Client: The target is an ATPase from a Nitrospirota bacterium, possibly a single domain of it: MFIRLIAPESLHLGFASAGVECIPVETAQDAWPVIAESIAQPDLAILLIATTIAEPWRAELEQVQASRAFPLILEIPDLAHEPPRGADILSSLMTRFGLKV

The starting minibinder is: SPREIVRTILAEGIQLLYAGVPALEEGIGGDIEKAIKFVENAKKVVEELIKELKKEPSVPKKLKDTAIATLREIIRHLERLIEKLKEAQ

Here is the predicted structure of the unmutated complex.
């Protein structure tokens, strides 16, 4: 099972450094063929899509999610606007599992 | 439902990986040891997510095995981030 990111190239660096497969897509209107090809991959477990790329395709993505266990499809935000709150998520889950903070 | 249980656990795992990305960038520009500790703790939590999923009786074996393999892939990505941080020390 593998993980894929579909996003503008500007968002790739950190994910590529972690070894995540990154597919550059700069224009949301042109994204569906790349998204559909990804969904057709039998070993894809998680598909990450930049919010700006996913936005016009949310209805189609919701239909895929409703009909399949995999891939899990998640949007990632534009890092220039709202970075994820990783410290909050980590702290919450460490508390849930009784781990030292 | 079994699918929703799996999706929740995988979403938690991938959110930890996604959080590790800015930790790498901040670590290289600042406190590398803090960044390493953050990513090591994230990896530890993903290991707990695997244990939680293994104990879940409602999830069919095929779905469970696929989800565990995915969480192990997330751990390998987190390990690569730790390697990058240690190389920057």
């Amino acid at each position: 099972m593998f993980i894929r990111l579909i996003a503008p190239e500007s968002l790739h660096l950190g994910f590529a450094s972690a070894g995540v497969e990154c597919i550059p897509v700069e224009t949301a209107q042109d994204a569906w063929p790349v998204i559909a090809e990804s969904i057709a991959q039998p070993d894809l477990a998680i598909l990450l899509i930049a919010t700006t790329i996913a936005e016009p395709w949310r209805a189609e993505l919701e239909q895929v999610q409703a009909s399949r266990a995999f891939p899990l499809i998640l949007e990632i935000p534009d890092l220039a606007h709202e970075p994820p709150r990783g410290a909050d998520i980590l702290s919450s889950l460490m508390t849930r599992f009784g781990l030292k903070v | 439902s079994p699918r929703e249980i799996v999706r929740t656990i995988l979403a938690e795992g991938i959110q930890l990986l996604y959080a590790g990305v800015p930790a790498l960038e901040e670590g290289i520009g600042g406190d590398i040891e803090k960044a390493i500790k953050f990513v090591e703790n994230a990896k530890k939590v993903v290991e707990e997510l695997i244990k939680e999923l293994k104990k879940e009786p409602s999830v069919p074996k095929k779905l469970k095995d696929t989800a565990i393999a995915t969480l192990r892939e997330i751990i390998r990505h987190l390990e690569r981030l730790i390697e990058k941080l240690k190389e920057a020390q």

Consultant: Every structure and every effect on binding described here comes from computation, not experiment.

Client: Would mutating the binder's arginine 3 to phenylalanine, leucine 10 to lysine and valine 21 to tyrosine be worthwhile?

Consultant: No, predicted binding declines sharply, and no reliable complex emerges. Originally, Arg3 hydrogen-bonds to the backbone of target Ala66, Leu10 touches target Phe70, and Val21 meets target Gly14 and Phe15. Losing that bond, charging a greasy contact or adding bulk could each be responsible. The starting design remains the template, the best so far.

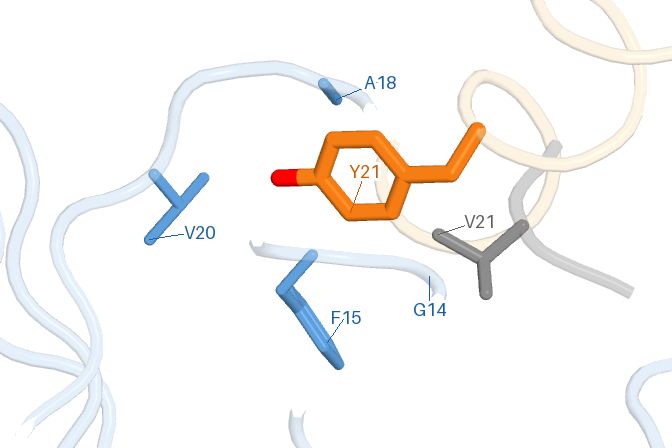
Valine 21 to tyrosine near target Gly14 and Phe15, with the old side chain gray, the new one orange and target residues blue. In every panel, a dashed line is a polar contact in that particular model; the description keeps to bonds found in a majority of the models.

Client: Would a variant with valine 6 to arginine, leucine 10 to phenylalanine and leucine 81 to glycine bind less well?

Consultant: Yes, far less well by prediction, with no dependable placement. In the template, Val6 and Leu10 lie by target Phe70, and Leu81 against target Ala18. Glycine removes a side chain and may loosen the third helix, but the mutations cannot be judged separately.

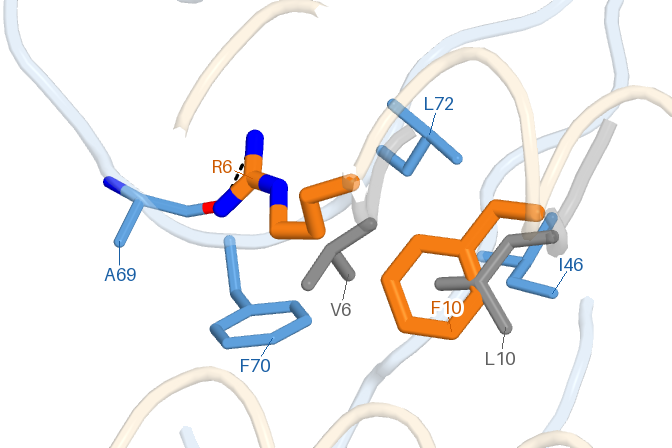
Leucine 10 to phenylalanine and valine 6 to arginine near target Phe70 and Leu72.

Client: Should asparagine 41 to lysine go into affinity maturation?

Consultant: Yes, it boosts predicted binding and joins the template. Both residues, on the second helix, touch target Leu90 and Met94. Lysine's longer hydrocarbon stem may cover them better while its charge stays in water.

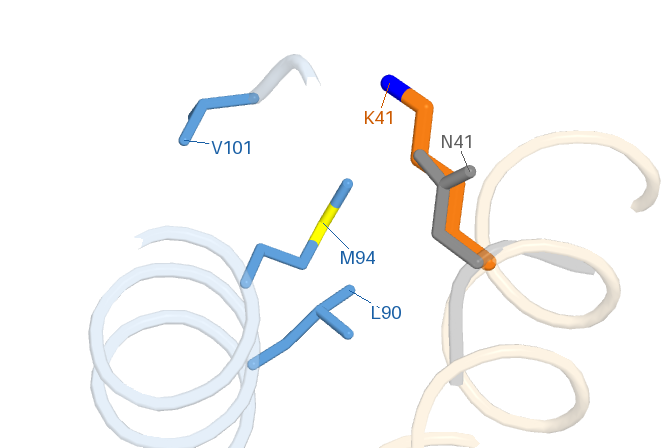
Asparagine 41 to lysine beside target Leu90 and Met94.

Client: Are arginine 3 to glutamine, valine 45 to tryptophan and alanine 69 to methionine beneficial together?

Consultant: No, they are predicted to be detrimental. Trp45 adds target Met94 and Leu99 to valine's contacts, and Met69 settles against target Met1. However, Gln3 loses arginine's hydrogen bonds to the target backbone at Gln65, Ala66 and Arg68, and the binder's Leu16, Ala19 and Phe38 shed contacts. The bulky indole may push neighbors away.

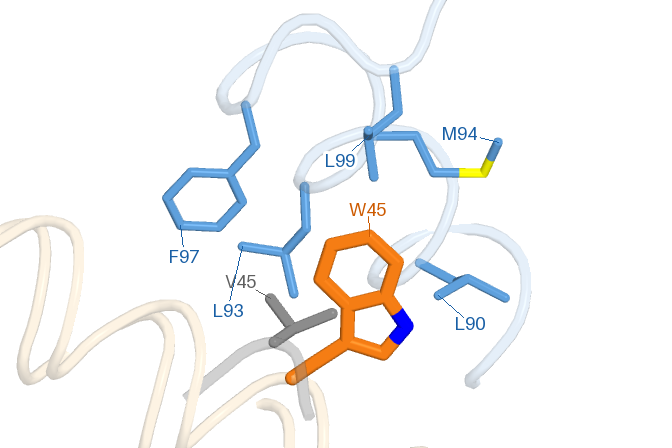
Valine 45 to tryptophan among target Leu90, Leu93, Met94, Phe97 and Leu99.

Client: Does affinity improve with valine 21 to alanine, glutamate 73 to aspartate and lysine 84 to arginine?

Consultant: No, predicted affinity drops steeply. Ala21 keeps target Gly14 but no longer reaches Phe15, and the binder's Ile74 loses target Ile3. Asp73 stays marginal, while Arg84 makes firmer contact with target Ser17. Lost hydrophobic contact is a plausible cause.

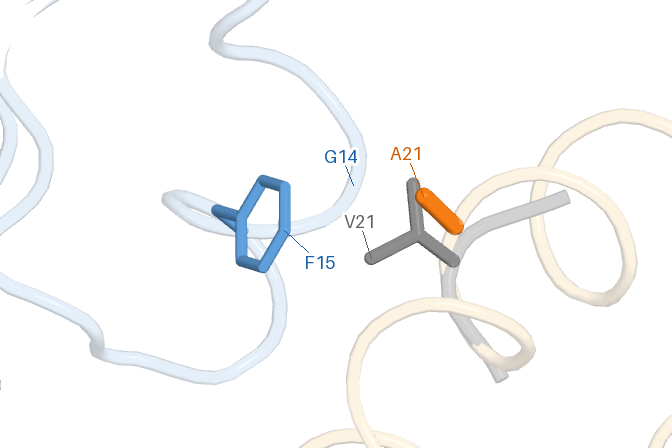
Valine 21 to alanine beside target Gly14 and Phe15.

Client: Would isoleucine 74 to arginine be worth keeping?

Consultant: No, predicted binding declines severely, leaving no credible complex. Ile74, on the third helix, rests against Ile3 on a target strand. That nonpolar spot probably cannot accommodate a long, charged side chain.

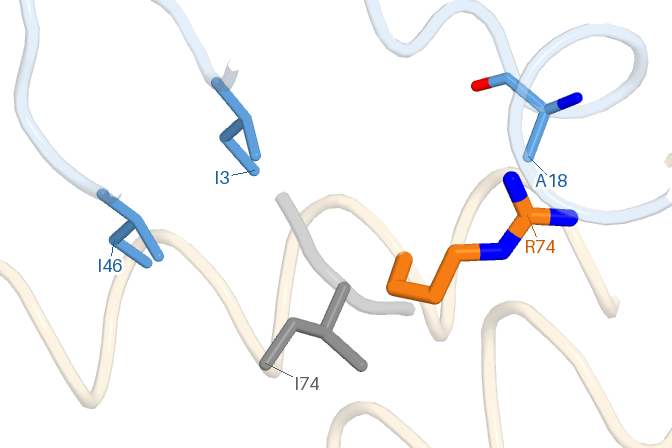
Isoleucine 74 to arginine near target Ile3, Ala18 and Ile46.

Client: Would valine 21 to isoleucine, phenylalanine 38 to aspartate and glutamate 48 to glutamine weaken binding?

Consultant: No, the variant is expected to bind about as well, so the template stays. Ile21 retains target Gly14 and Phe15, and Gln48 retains target Phe97. Asp38 gives up target Ala87 and only grazes Leu90, suggesting that the ring at 38 is dispensable.

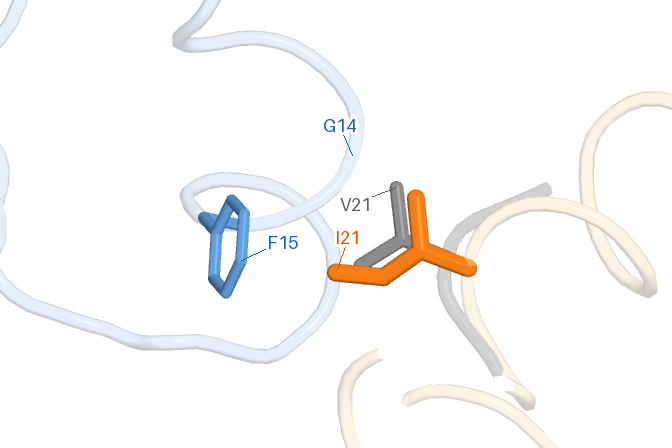
Valine 21 to isoleucine beside target Gly14 and Phe15.

Client: Should glutamate 12 to threonine, phenylalanine 38 to tyrosine and valine 45 to proline go forward?

Consultant: No, they greatly undermine predicted binding. Thr12 loses the salt bridge to target Arg96, and Tyr38 loses target Leu90. Pro45 trades target Leu90, Leu93 and Phe97 for Met94 and Leu99. Proline disrupts helical hydrogen bonding, making it a likely, though unproven, culprit.

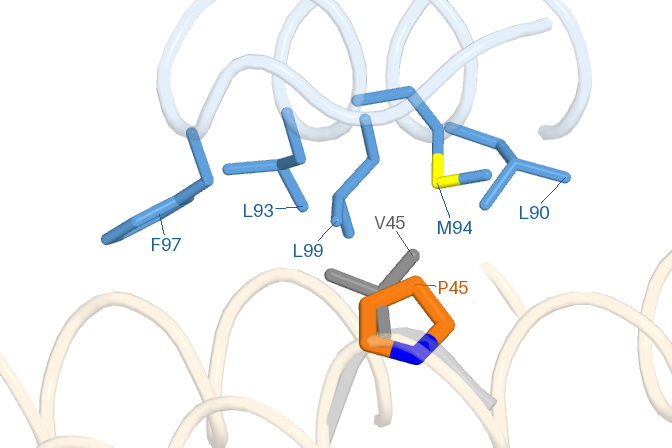
Valine 45 to proline near target Leu90, Leu93, Met94, Phe97 and Leu99.

Client: Can leucine 16 to glutamine, leucine 17 to valine and glutamate 73 to aspartate be considered beneficial?

Consultant: No, they are modelled as highly detrimental, without a trustworthy binding position. The template's Leu16 lies against target Leu90 and Leu93, where a polar amide probably fits poorly. Positions 17 and 73 have only glancing contacts, but valine and aspartate could weaken their helices.

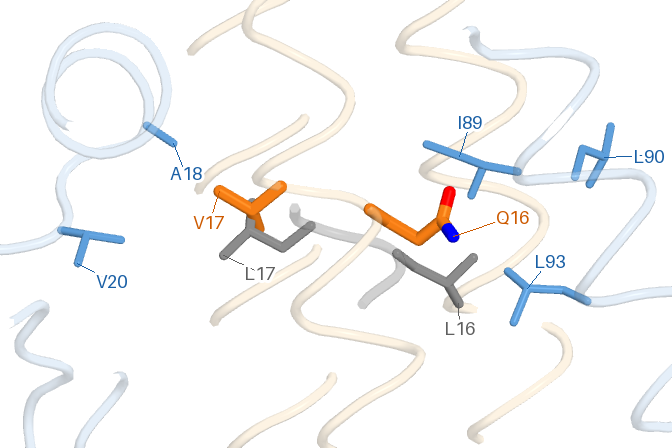
Leucine 16 to glutamine and leucine 17 to valine near target Ala18, Val20, Leu90 and Leu93.

Client: Does proline 22 to glutamine improve affinity?

Consultant: Yes, predicted affinity improves, and this becomes the template. Proline has no steady contact, whereas glutamine brushes target Pro83, Pro84 and Gly86. The binder's Glu25 gains a hydrogen bond to the backbone of target Gly14, though some contacts fade elsewhere. Removing proline may let the first helix settle more favorably.

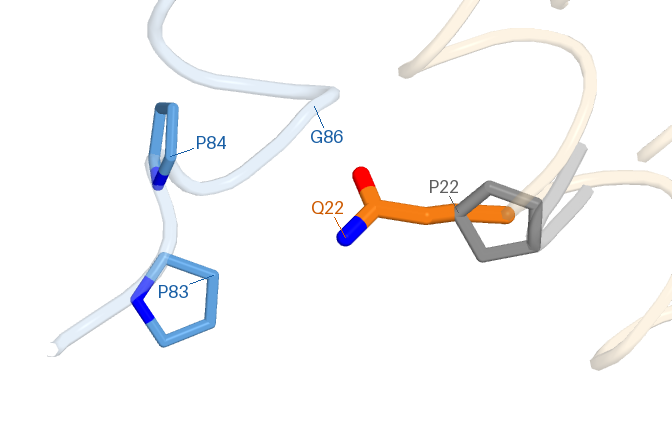
Proline 22 to glutamine near target Pro83, Pro84 and Gly86.

Client: Would glutamate 52 to phenylalanine be worth adopting?

Consultant: Not especially; predicted binding barely changes, and it is left out. Both residues touch target Phe97, but phenylalanine forfeits a salt bridge to target Arg96. Either that bridge contributes little or the ring compensates.

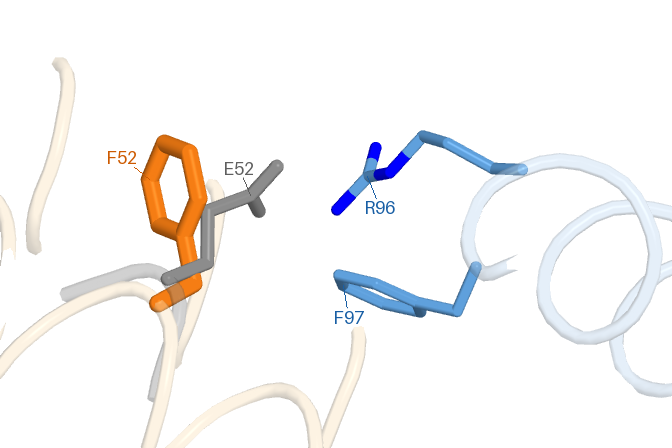
Glutamate 52 to phenylalanine beside target Arg96 and Phe97.

Client: Would the variant with leucine 10 to methionine, leucine 16 to isoleucine and histidine 77 to phenylalanine bind less well?

Consultant: Yes, much less well in the prediction. Met10 adds target Ile46, and Ile16 adds target Ile89. Phe77 reaches target Phe15 but cannot make histidine's hydrogen bond to the backbone of target Ala18. That bond may matter more than extra hydrophobic contact, although the binder's Arg3 and Arg7 also shift their contacts.

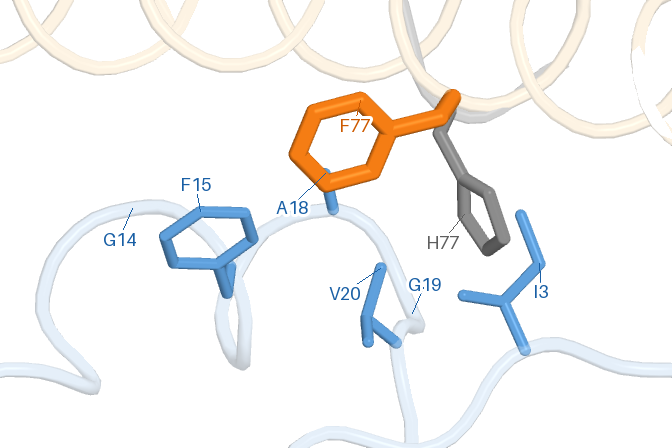
Histidine 77 to phenylalanine near target Phe15, Ala18, Gly19 and Val20.

Client: Should phenylalanine 38 to isoleucine, alanine 42 to serine and glutamate 48 to phenylalanine enter affinity maturation?

Consultant: Yes, they raise predicted binding, and all enter the template. Ile38 keeps target Ala87 while releasing Gly86 and Leu90, and Ser42, like alanine, skims target Leu90. Phe48 contacts target Leu99 as well as Phe97. A ring should suit that greasy patch, but its contribution is not isolated.

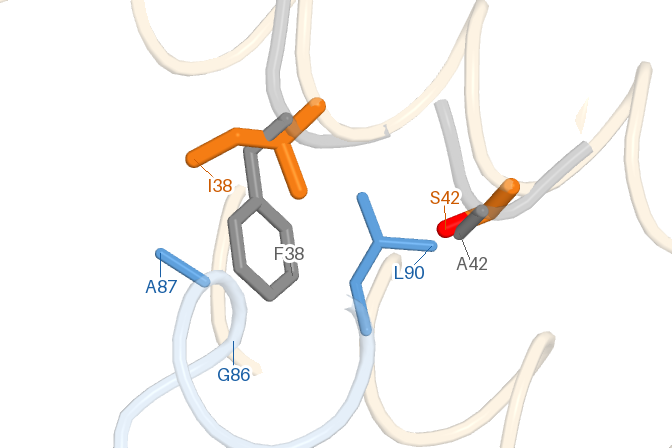
Phenylalanine 38 to isoleucine and alanine 42 to serine near target Gly86, Ala87 and Leu90.

Client: Is glutamate 12 to glutamine beneficial?

Consultant: No, it is predicted to be inconsequential, so glutamate stays. Gln12 still touches target Phe97 but loses the salt bridge to Arg96, which therefore seems nonessential.

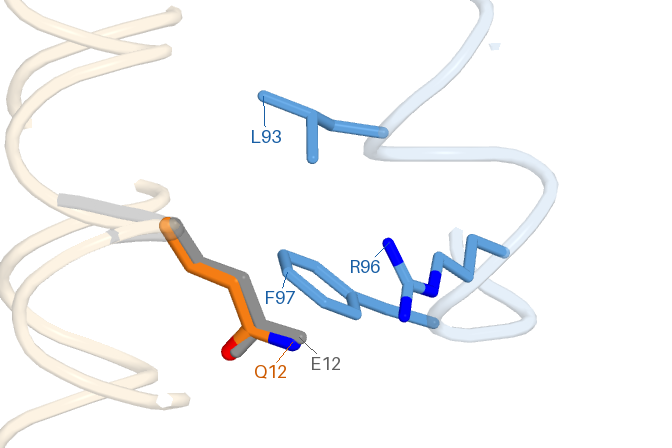
Glutamate 12 to glutamine near target Leu93, Arg96 and Phe97.

Client: Does arginine 80 to lysine improve affinity?

Consultant: No, computed affinity is steady, and the template is unchanged. Both long, positive side chains lean on target Ala18, so arginine's particular tip appears unnecessary.

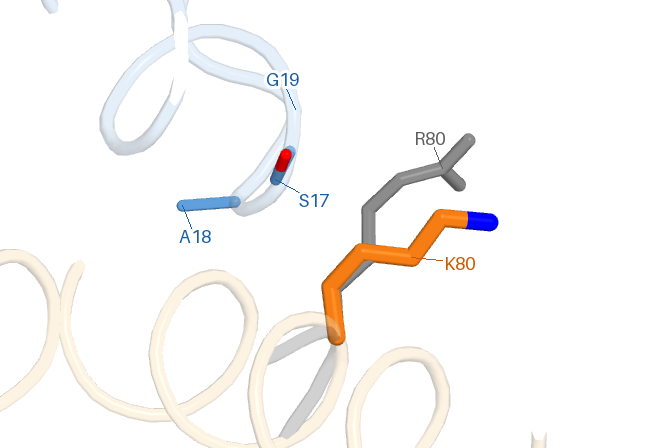
Arginine 80 to lysine near target Ser17, Ala18 and Gly19.

Client: Would isoleucine 14 to valine be worth keeping?

Consultant: Not especially; predicted binding hardly moves, so isoleucine remains. Valine keeps the contacts with Ile46, Leu48 and Leu74 on the target's strands. This hydrophobic patch apparently tolerates a slightly smaller branched residue.

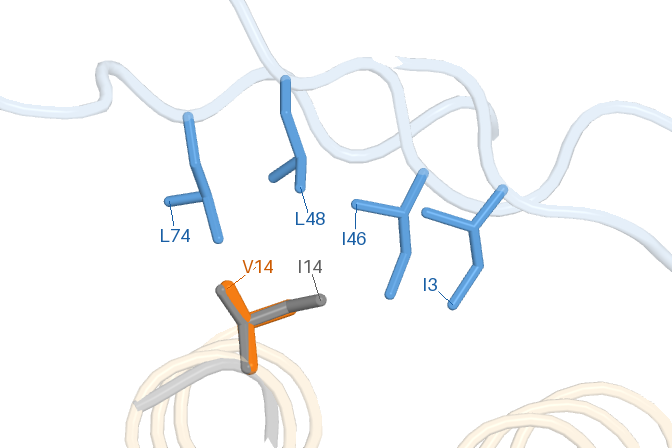
Isoleucine 14 to valine among target Ile3, Ile46, Leu48 and Leu74.

Client: Would leucine 16 to phenylalanine, serine 42 to valine and leucine 81 to glutamine weaken binding?

Consultant: Yes, drastically by prediction, with no convincing complex. In the template, Leu16 meets target Leu93, Ser42 sits near target Leu90, and Leu81 covers target Ser17 and Ala18. Crowding at 16 and 42, or lost hydrophobicity at 81, could explain it.

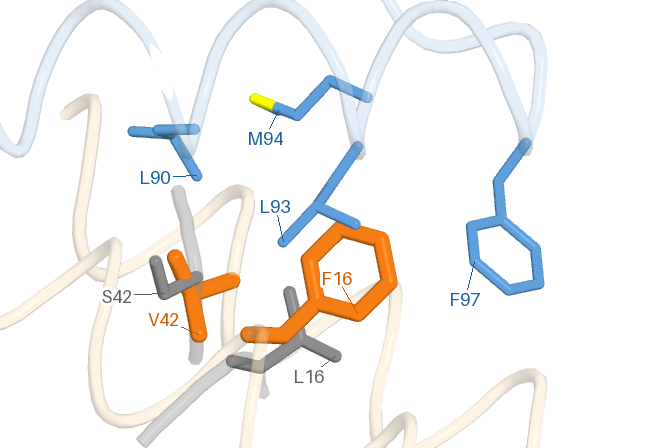
Leucine 16 to phenylalanine and serine 42 to valine near target Leu90 and Leu93.

Client: Should glutamate 25 to glutamine go forward?

Consultant: It is optional, since predicted binding seems unaffected, and it is not adopted. Gln25 still touches target Gly14 but loses the backbone hydrogen bond, suggesting that bond contributes little.

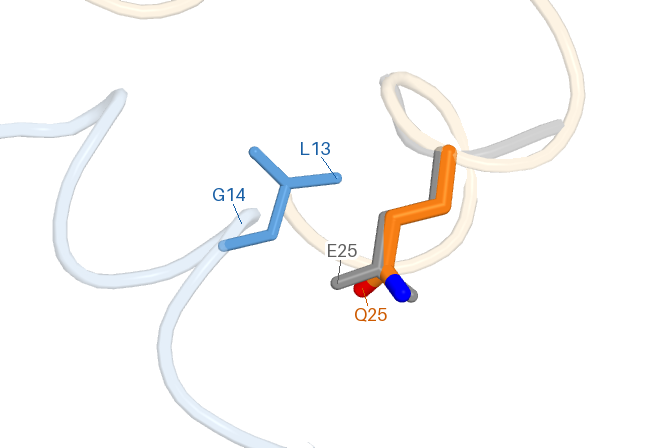
Glutamate 25 to glutamine beside target Leu13 and Gly14.

Client: Is serine 42 to alanine beneficial?

Consultant: No, this reversal is inconsequential in the prediction, and serine stays. Either residue only grazes target Leu90. The earlier gain therefore probably comes from Ile38, Phe48 or both.

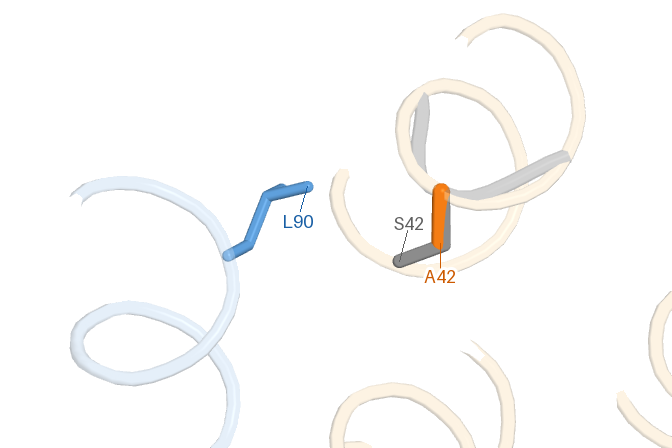
Serine 42 to alanine beside target Leu90.

Client: Which design is best overall?

Consultant: The one carrying asparagine 41 to lysine, proline 22 to glutamine, phenylalanine 38 to isoleucine, alanine 42 to serine and glutamate 48 to phenylalanine. It has a confidently modelled interface and is predicted to bind far better than the starting design: SPREIVRTILAEGIQLLYAGVQALEEGIGGDIEKAIKIVEKSKKVVEFLIKELKKEPSVPKKLKDTAIATLREIIRHLERLIEKLKEAQ

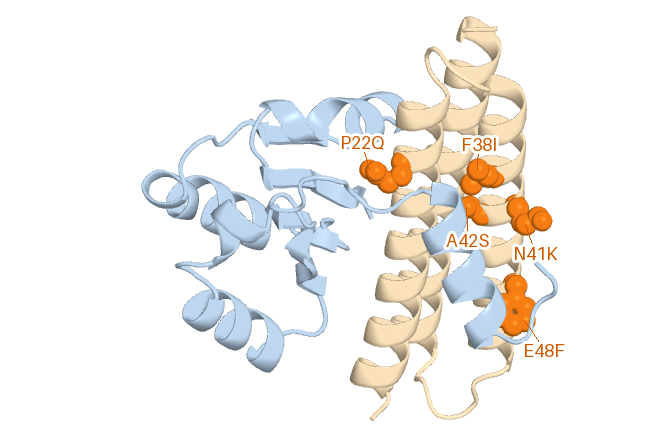
The whole final complex, with the target pale blue, the binder pale orange and side chains that differ from the start as orange spheres.

Client: What does this target want from a binder?

Consultant: The predictions favor a largely hydrophobic face. Binder positions 14 and 74 suit branched nonpolar residues against the target's strands, and 21 suits valine or isoleucine against target Phe15. Leu16, Val45, Phe48 and the stem of Lys41 cover the target's stretch from Leu90 to Leu99. Around this core, they favor glutamine over proline at 22, and keeping Arg7 and His77, which hydrogen-bond to the target backbone. Positions 12, 25, 52 and 80 tolerate the single substitutions tried, and 42 accepts serine or alanine.

The clearest thing to avoid is arginine at 74. Proline or tryptophan at 45, alanine or tyrosine at 21, and replacements of Arg3, Leu10, Leu16, His77 or Leu81 also accompany weaker predicted binding, though only in combination with other mutations.